User: The target is a toxin from Verrucomicrobiota, possibly a single domain of it. Which site does this 87-residue minibinder face?

Target: MNLEFTKAAVGDLKSIRQYTLETWGGEKEEVYLNDLWKMFEYILDDSSRWRFRNDLFPGCQVASQGRHVILFRVQGNTLQIVRILQSAMDFPSHLKGNE

Starting binder: SEEEARRAVRRFQRALVRFLRELLRRGIRDLSEEEARRYKREIRRIARRYGVDPSKVTYRFAGRLLLSAGSEDEFVEMMDLLEKIFQ

Predicted structure:
Amino acid sequence: MNLEFTKAAVGDLKSIRQYTLETWGGEKEEVYLNDLWKMFEYILDDSSRWRFRNDLFPGCQVASQGRHVILFRVQGNTLQIVRILQSAMDFPSHLKGNE
Amino acid sequence: SEEEARRAVRRFQRALVRFLRELLRRGIRDLSEEEARRYKREIRRIARRYGVDPSKVTYRFAGRLLLSAGSEDEFVEMMDLLEKIFQ
């Protein structure tokens, strides 16, 4: 199964990296980003185990890691990471517009 | 030591970014299976040169390292190329 990121998800990743680096330093940034990538691998192992949130967008599934929720969707042989949003965030407001 | 390993990974990361940027600069976006295998071997050779275990160089490991370099557009292009290399 292939891993793909939307441009919005890349923006989310860069923002998380920047914030973590500025707030807690390079060691904690490295650990946190590595844990996010481990979660991507974990989802790739069995994407079927994760809760659906079709109310957010068709086929949306969610997985929590640390302070973030990974919003993804499986299309054919591709796992698409759509967004990576803070756990307390209002998801509908952040999913409006261009996805 | 852990410090030496982190230093090795940082050196590999910089070399990996340079390698992928050069491919993109040459207009290389699509790969035959033979080209993909050759570039995968090249990336793993670069890892070995800088003291990074080549067997740990997966699509996901390399992808995390690319996040610290370039713009969002460059990251997407590098990840697309990397996926083709490791697929």
């Amino acid at each position: 199964m292939n891993l793909e990121f939307t441009k919005a998800a890349v923006g989310d990743l860069k923002s998380i990296r920047q914030y973590t680096l500025e707030t807690w330093g390079g060691e904690k940034e490295e650990v946190y980003l590595n844990d996010l990538w481990k979660m991507f691998e974990y989802i790739l192992d069995d994407s079927s185990r994760w809760r659906f949130r079709n109310d957010l967008f068709p086929g949306c599934q969610v997985a929590s890691q640390g302070r973030h929720v990974i919003l993804f969707r499986v299309q054919g042989n591709t796992l698409q990471i759509v967004r990576i949003l803070q756990s307390a965030m209002d998801f509908p407001s952040h999913l409006k517009g261009n996805e | 030591s852990e410090e030496e390993a982190r230093r090795a990974v940082r050196r590999f990361q910089r070399a990996l970014v340079r390698f992928l940027r050069e491919l993109l600069r040459r207009g290389i976006r699509d790969l035959s299976e033979e080209e993909a295998r050759r570039y995968k071997r090249e990336i793993r050779r670069i890892a070995r040169r800088y003291g990074v275990d080549p067997s740990k160089v997966t699509y996901r490991f390399a992808g995390r390292l690319l996040l610290s370099a370039g713009s969002e557009d460059e990251f997407v292009e590098m990840m697309d190329l990397l996926e083709k290399i490791f697929q």

Reply: The site spans the target's N-terminal strand and helical surfaces, where nonpolar Leu3, Val10, Leu13 and Trp37 lie among charged Lys7, Lys14, Arg17 and Glu41. Every structure and binding change here is computed, with nothing measured. Each round is compared with the working design, the best so far.

User: What do p.Arg60Gln in binder helix 3 and p.Glu72Arg in helix 4 do?

Reply: Together they are predicted to weaken binding. Binder Arg60 lies against target Trp37 and Leu44 and forms a salt bridge with Glu41, while binder Glu72 rests on target Val10, Gly11 and Lys14. The variant cannot be placed reliably, but glutamine cannot form that bridge, and the new arginine may repel the target's lysines.

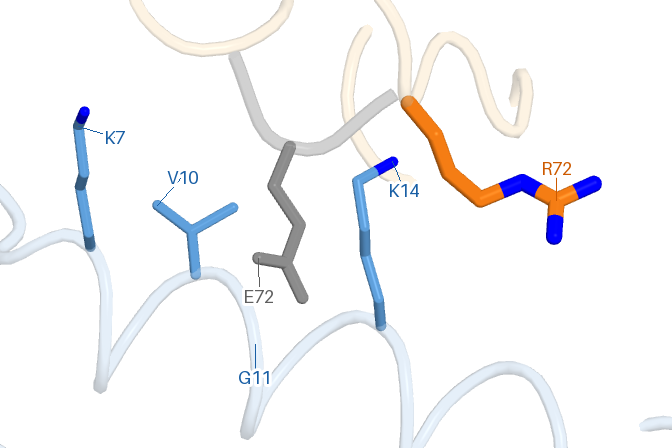
The p.Glu72Arg variant is overlaid on the earlier pose, with the old side chain gray, the new orange, and target Lys7, Val10, Gly11 and Lys14 blue. Only one of the repeated predictions is pictured each time, with dashes for its possible hydrogen bonds; the description keeps to bonds found in a majority of the models.

User: What about p.Tyr59Phe and p.Arg64Ser, both in helix 3?

Reply: This is a poorer predicted binder. Binder Tyr59 hydrogen-bonds to the backbone of target Leu3, and binder Arg64 leans on target Asn34 and Trp37. The mutations remove a hydroxyl and a long side chain. Either loss could matter, and no dependable arrangement emerges to explain the result.

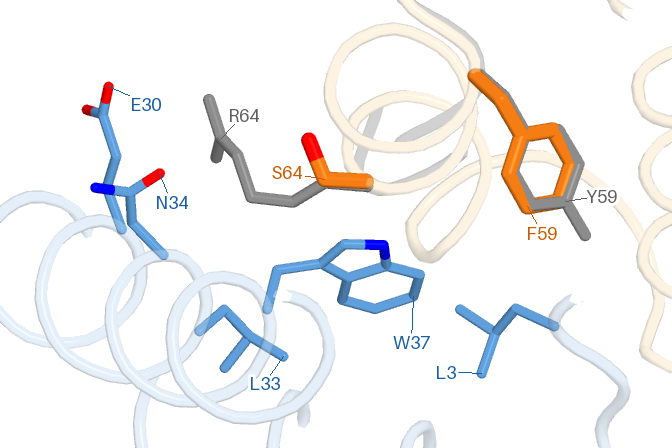
Mutations p.Tyr59Phe and p.Arg64Ser are overlaid on the earlier pose near target Leu3, Asn34 and Trp37.

User: And p.Arg64Leu, with p.Ser71Ala in the loop and p.Asp73Glu in helix 4?

Reply: The combination is predicted to weaken binding. Besides Arg64, it replaces binder Ser71, which grazes target Lys14, and binder Asp73, which forms a salt bridge with target Lys7. The new contacts are uncertain, and no single mutation can be blamed.

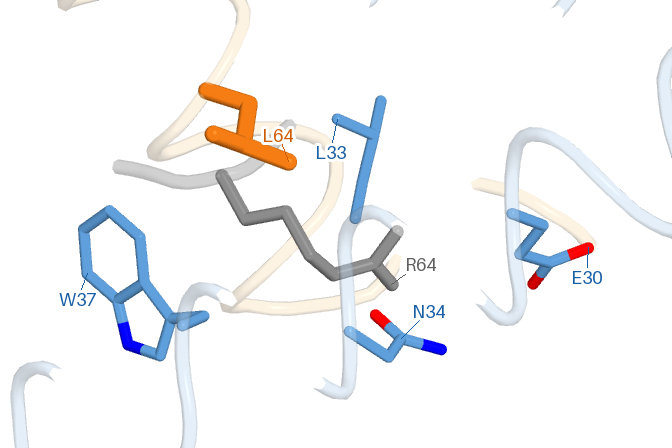
Mutation p.Arg64Leu appears with target Glu30, Leu33, Asn34 and Trp37.

User: How do p.Arg60Lys and p.Arg64Glu fare?

Reply: They give a poorer predicted binder, with no trustworthy placement. Lysine keeps the charge that pairs with target Glu41, but neither replacement offers arginine's flat guanidinium group, which may suit the ring of target Trp37.

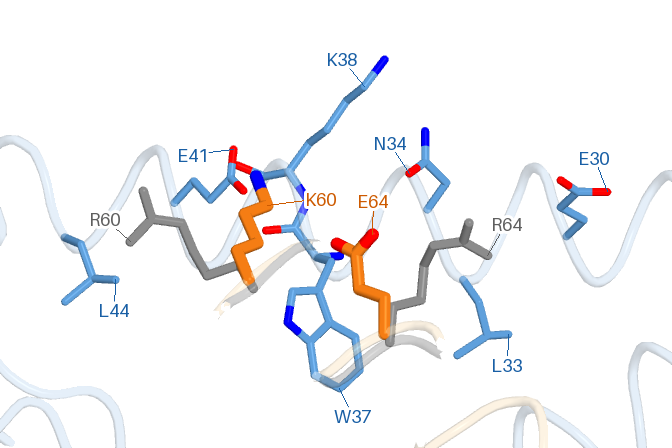
Mutations p.Arg60Lys and p.Arg64Glu are overlaid on the earlier pose beside target Asn34, Trp37 and Glu41.

User: What happens with p.Glu83Asp in helix 4?

Reply: It is predicted to weaken binding, so the start remains the working design. Binder Glu83 touches and hydrogen-bonds to target Asn2. Aspartate holds the same charge closer to the helix, perhaps awkwardly for this strand, though the variant's position is too uncertain to tell.

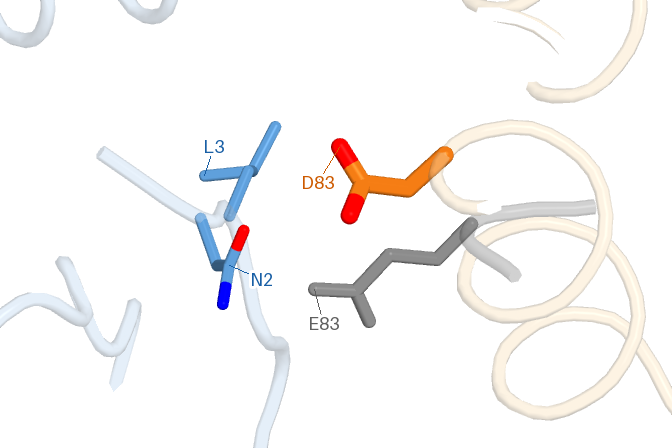
Mutation p.Glu83Asp is shown with target Asn2 and Leu3.

User: And p.Asp80Lys, in the same helix?

Reply: It is predicted to strengthen binding and enters the working design. Binder Asp80 has no consistent target contact, whereas Lys80 just brushes target Glu4. So light a touch explains little, but exchanging a negative charge for a positive one near glutamate plausibly helps.

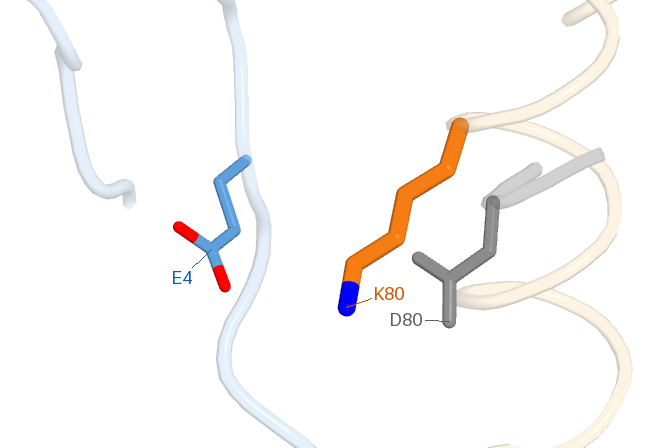
Mutation p.Asp80Lys is shown with target Glu4.

User: What comes of p.Gly70Val in the loop, with p.Phe75Tyr and p.Glu83Ser in helix 4?

Reply: The result is a far better predicted binder, and all three carry forward. Binder Val70 keeps glycine's backbone hydrogen bond to target Lys14. Binder Tyr75 still covers target Phe5 and Val10 but gives up Trp37. Binder Ser83 loses contact with target Asn2 while retaining the hydrogen bond to the Leu3 backbone that glutamate makes in the preceding design. Binder Val76 also settles against target Lys7. The helix may sit more snugly, but the credit cannot be divided.

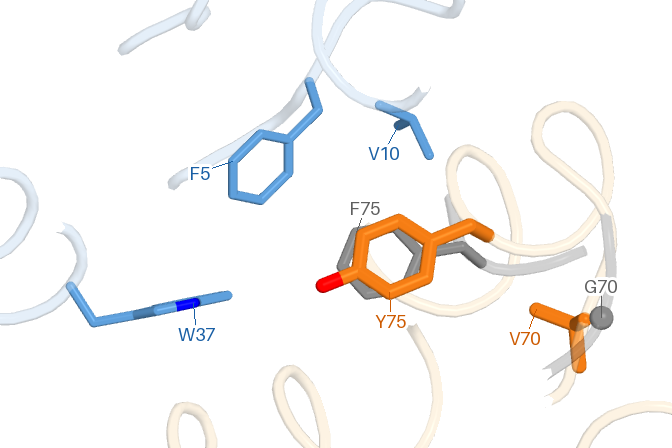
Mutations p.Phe75Tyr and p.Gly70Val appear with target Phe5, Val10 and Trp37.

User: How does p.Leu67Tyr in helix 3 compare?

Reply: It is predicted to weaken binding greatly. Binder Leu67 nestles against target Leu13, Lys14 and Arg17, and its backbone hydrogen-bonds to Lys14. Tyrosine keeps those neighbours but loses the bond, and binder Val76 leaves target Lys7. The larger ring probably disturbs the fit.

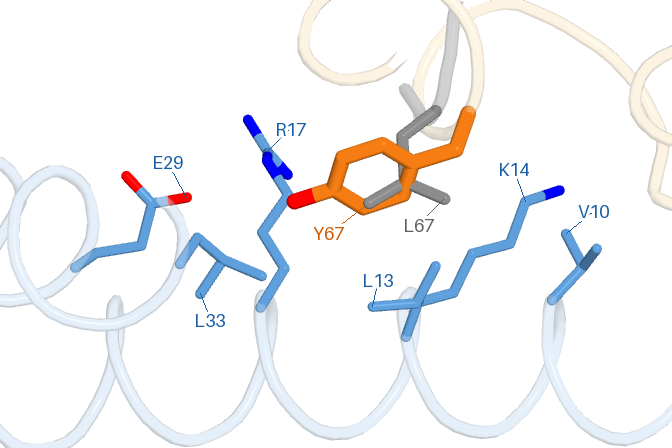
Mutation p.Leu67Tyr is drawn among target Leu13, Lys14 and Arg17.

User: What about p.Asp73Glu alone?

Reply: Predicted binding is essentially unchanged, so Asp73 stays. Either acid touches target Lys7 and forms a salt bridge with it, suggesting that the flexible lysine accommodates both lengths. An added bridge between binder Arg64 and target Glu29 brings no evident benefit.

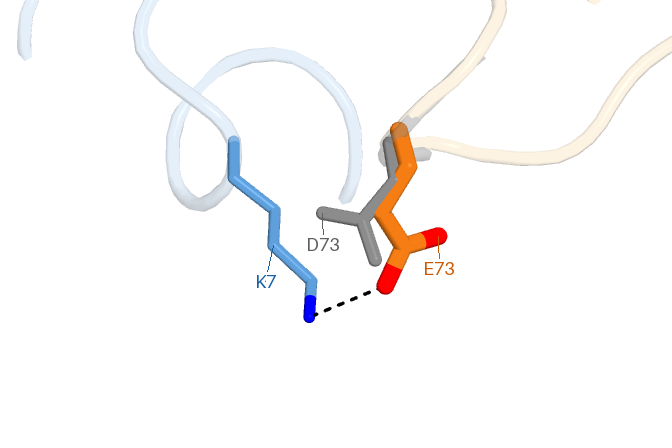
Mutation p.Asp73Glu appears beside target Lys7.

User: What does a round with p.Glu72Leu show?

Reply: That variant is a much poorer predicted binder. Binder Glu72 lies across target Lys7, Val10, Gly11 and Lys14, whereas leucine meets Leu13 and Lys14 as the binder shifts. Binder Arg60 loses target Trp37 and its Glu41 bridge, pairing with Asp45 instead. Binder Leu67 trades target Leu13 for Trp37, and binder Tyr59 reaches target Asn2. An acid between the target's lysines may hold the whole interface in register.

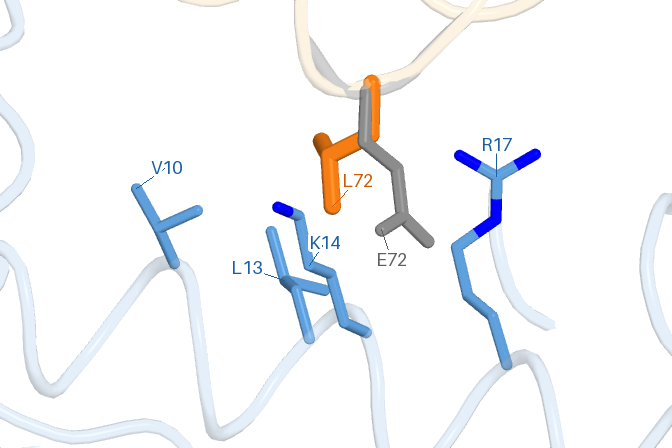
For p.Glu72Leu, the old binder is overlaid on the new pose near target Val10, Leu13, Lys14 and Arg17.

User: And p.Leu67Trp?

Reply: This is predicted to weaken binding sharply. Tryptophan keeps target Leu13 but turns to Leu33 and Trp37, abandoning leucine's contacts with Lys14 and Arg17, including the backbone hydrogen bond. Binder Val76 again loses target Lys7. As with tyrosine, the ring seems too bulky for leucine's place.

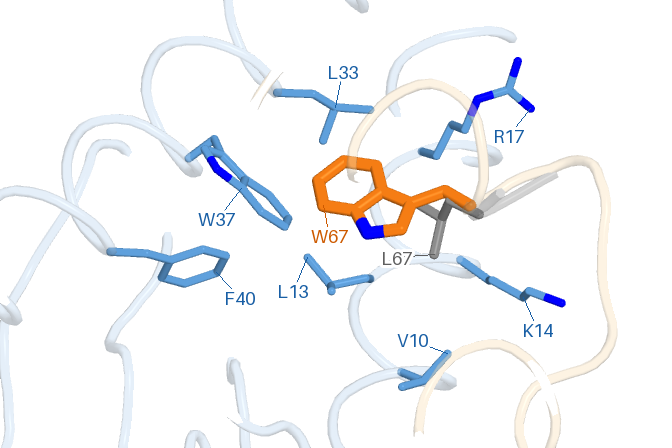
Mutation p.Leu67Trp is shown with target Leu13, Lys14, Arg17, Leu33 and Trp37.

User: What follows from p.Tyr59Leu with p.Arg64Gln?

Reply: A better predicted binder results and becomes the working design. Binder Leu59 stays against target Leu3, without tyrosine's hydrogen bond or its contact with Trp37. Binder Gln64 keeps target Trp37 but drops Leu33, and binder Ser83 now also rests against target Leu3. These mostly lost contacts do not readily explain the gain, though tyrosine's hydrogen bond appears dispensable here.

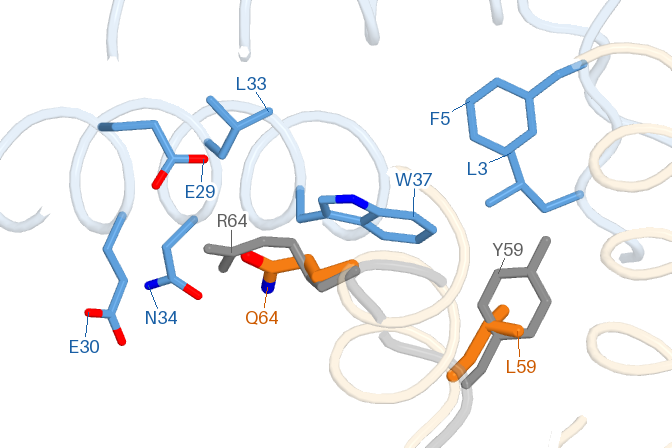
Mutations p.Arg64Gln and p.Tyr59Leu appear with target Leu3, Leu33 and Trp37.

User: How about p.Gln64Arg and p.Asp73Glu, plus p.Lys84Pro in helix 4?

Reply: Predicted binding stays about level, and none is kept. Binder Arg64 retains target Trp37 and adds contact with Leu33, a salt bridge to Glu29 and a hydrogen bond to the Glu30 backbone. Binder Glu73 loses aspartate's hold on target Lys7. Binder residue 84 only skims target Asn2 either way, while binder Ser83 gains contact with it. Gains may offset losses, including possible helix strain from proline.

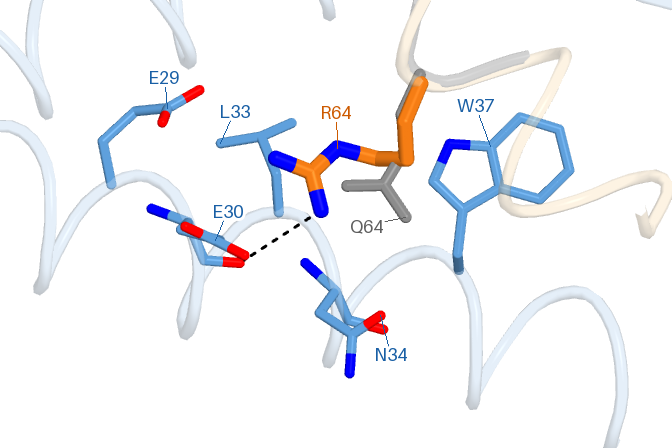
Mutation p.Gln64Arg is drawn with target Glu29, Glu30, Leu33 and Trp37.

User: And p.Asp73Glu by itself on this working design?

Reply: It makes little difference to predicted binding, and Asp73 remains. Glutamate preserves the salt bridge to target Lys7 without nestling against it as aspartate does. Side-chain length again seems unimportant.

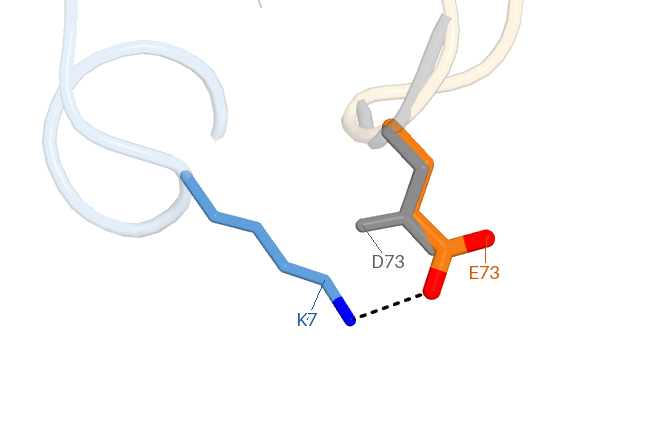
Target Lys7 is shown alongside p.Asp73Glu.

User: What do p.Glu72Val and p.Asp73Ala do together?

Reply: They make a far poorer predicted binder. Binder Glu72 ordinarily spans target Lys7, Val10, Gly11 and Lys14, with binder Asp73 also pairing with that Lys7. The variant finds no reliable orientation. Removing both acids beside this positive patch is a likely cause, although their shares cannot be separated.

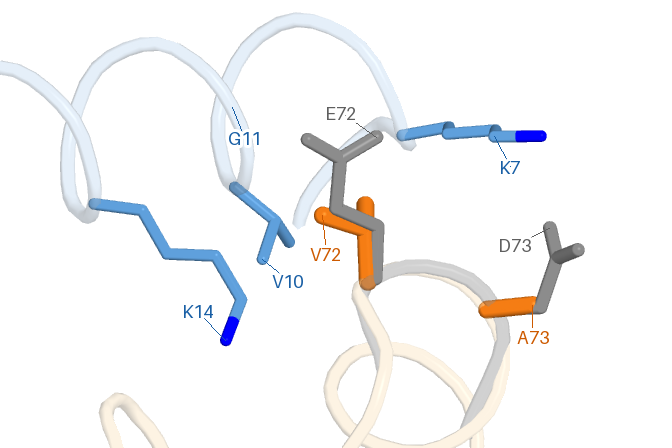
Mutations p.Glu72Val and p.Asp73Ala are overlaid on the earlier pose beside target Lys7, Val10, Gly11 and Lys14.

User: What about p.Ile28Ala, in a loop, with p.Lys80Arg?

Reply: Predicted binding is much the same, so neither carries forward. Binder residue 28 makes no lasting target contact in either form. Binder Lys80 by now lies against target Glu4, and arginine adds a salt bridge there without an apparent advantage. Either positive side chain may suffice.

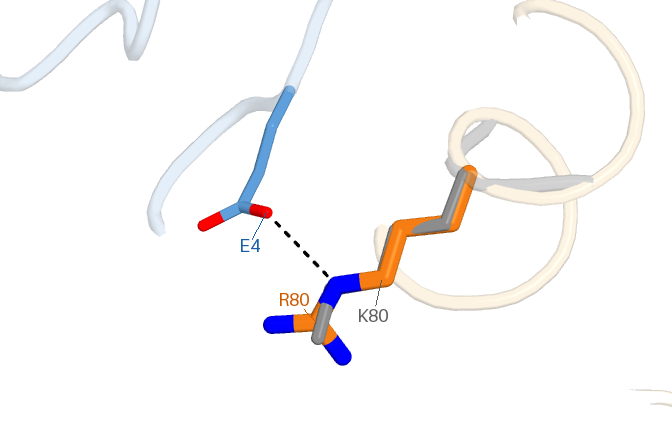
Mutation p.Lys80Arg appears beside target Glu4.

User: How do p.Glu72Arg, p.Tyr75Phe and p.Val76Ile fare in helix 4?

Reply: The set is predicted to weaken binding and is not kept. Binder Arg72 retains target Lys7, Val10 and Lys14 but loses Gly11. Binder Phe75 adds target Trp37, binder Ile76 adds target Thr6 and Val10, and binder Asp73 no longer rests against target Lys7. A positive charge between lysines may outweigh the extra packing, though this round does not isolate it.

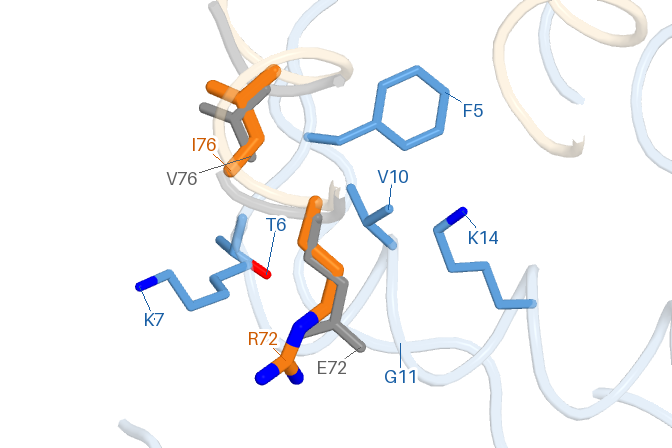
Mutations p.Glu72Arg and p.Val76Ile are shown with target Thr6, Lys7, Val10 and Lys14.

User: Which design is best overall?

Reply: The one carrying p.Tyr59Leu, p.Arg64Gln, p.Gly70Val, p.Phe75Tyr, p.Asp80Lys and p.Glu83Ser. It is a far better predicted binder than the start, with a confidently modelled interface.

Final binder: SEEEARRAVRRFQRALVRFLRELLRRGIRDLSEEEARRYKREIRRIARRYGVDPSKVTLRFAGQLLLSAVSEDEYVEMMKLLSKIFQ

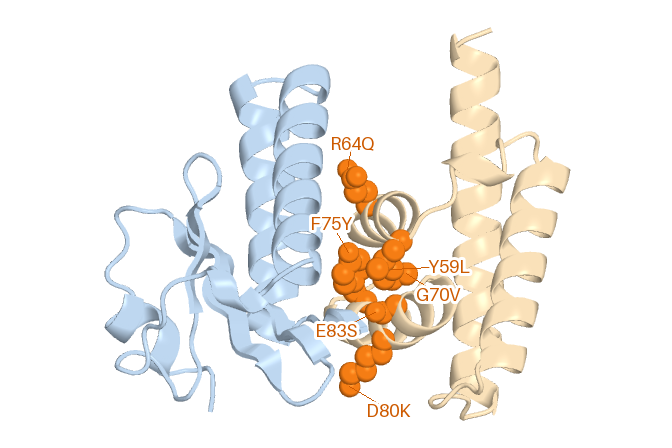
The final complex shows the target in pale blue, the binder in pale orange, and side chains that differ from the start as orange spheres.

User: What does this target want from a binder?

Reply: The predictions most clearly favor keeping binder Glu72 between target Lys7 and Lys14, and binder Leu67 against target Leu13, Lys14 and Arg17. The backbones of binder residues 67 and 70 hydrogen-bond to target Lys14, and either acid at binder position 73 can pair with target Lys7.

Around target Trp37, the favored design places binder Arg60, Gln64 and Met79, with the arginine bridging to target Glu41. Binder Tyr75 covers target Phe5 and Val10, and binder Val76 meets target Lys7. Along the strand, the predictions favor a positive side chain at binder position 80 near target Glu4, with nonpolar Leu59 and small, polar Ser83 from the binder against target Leu3. The choices at binder positions 59, 64, 70, 75 and 83 are supported only in combination.

The predictions argue against large aromatic rings at binder position 67, nonpolar or probably positive residues at 72, and aspartate at 80 or 83. Replacing binder Arg60 also looks risky, though it never changes alone. Added contacts are no guarantee of stronger predicted binding, and matching charge and size appears to matter more.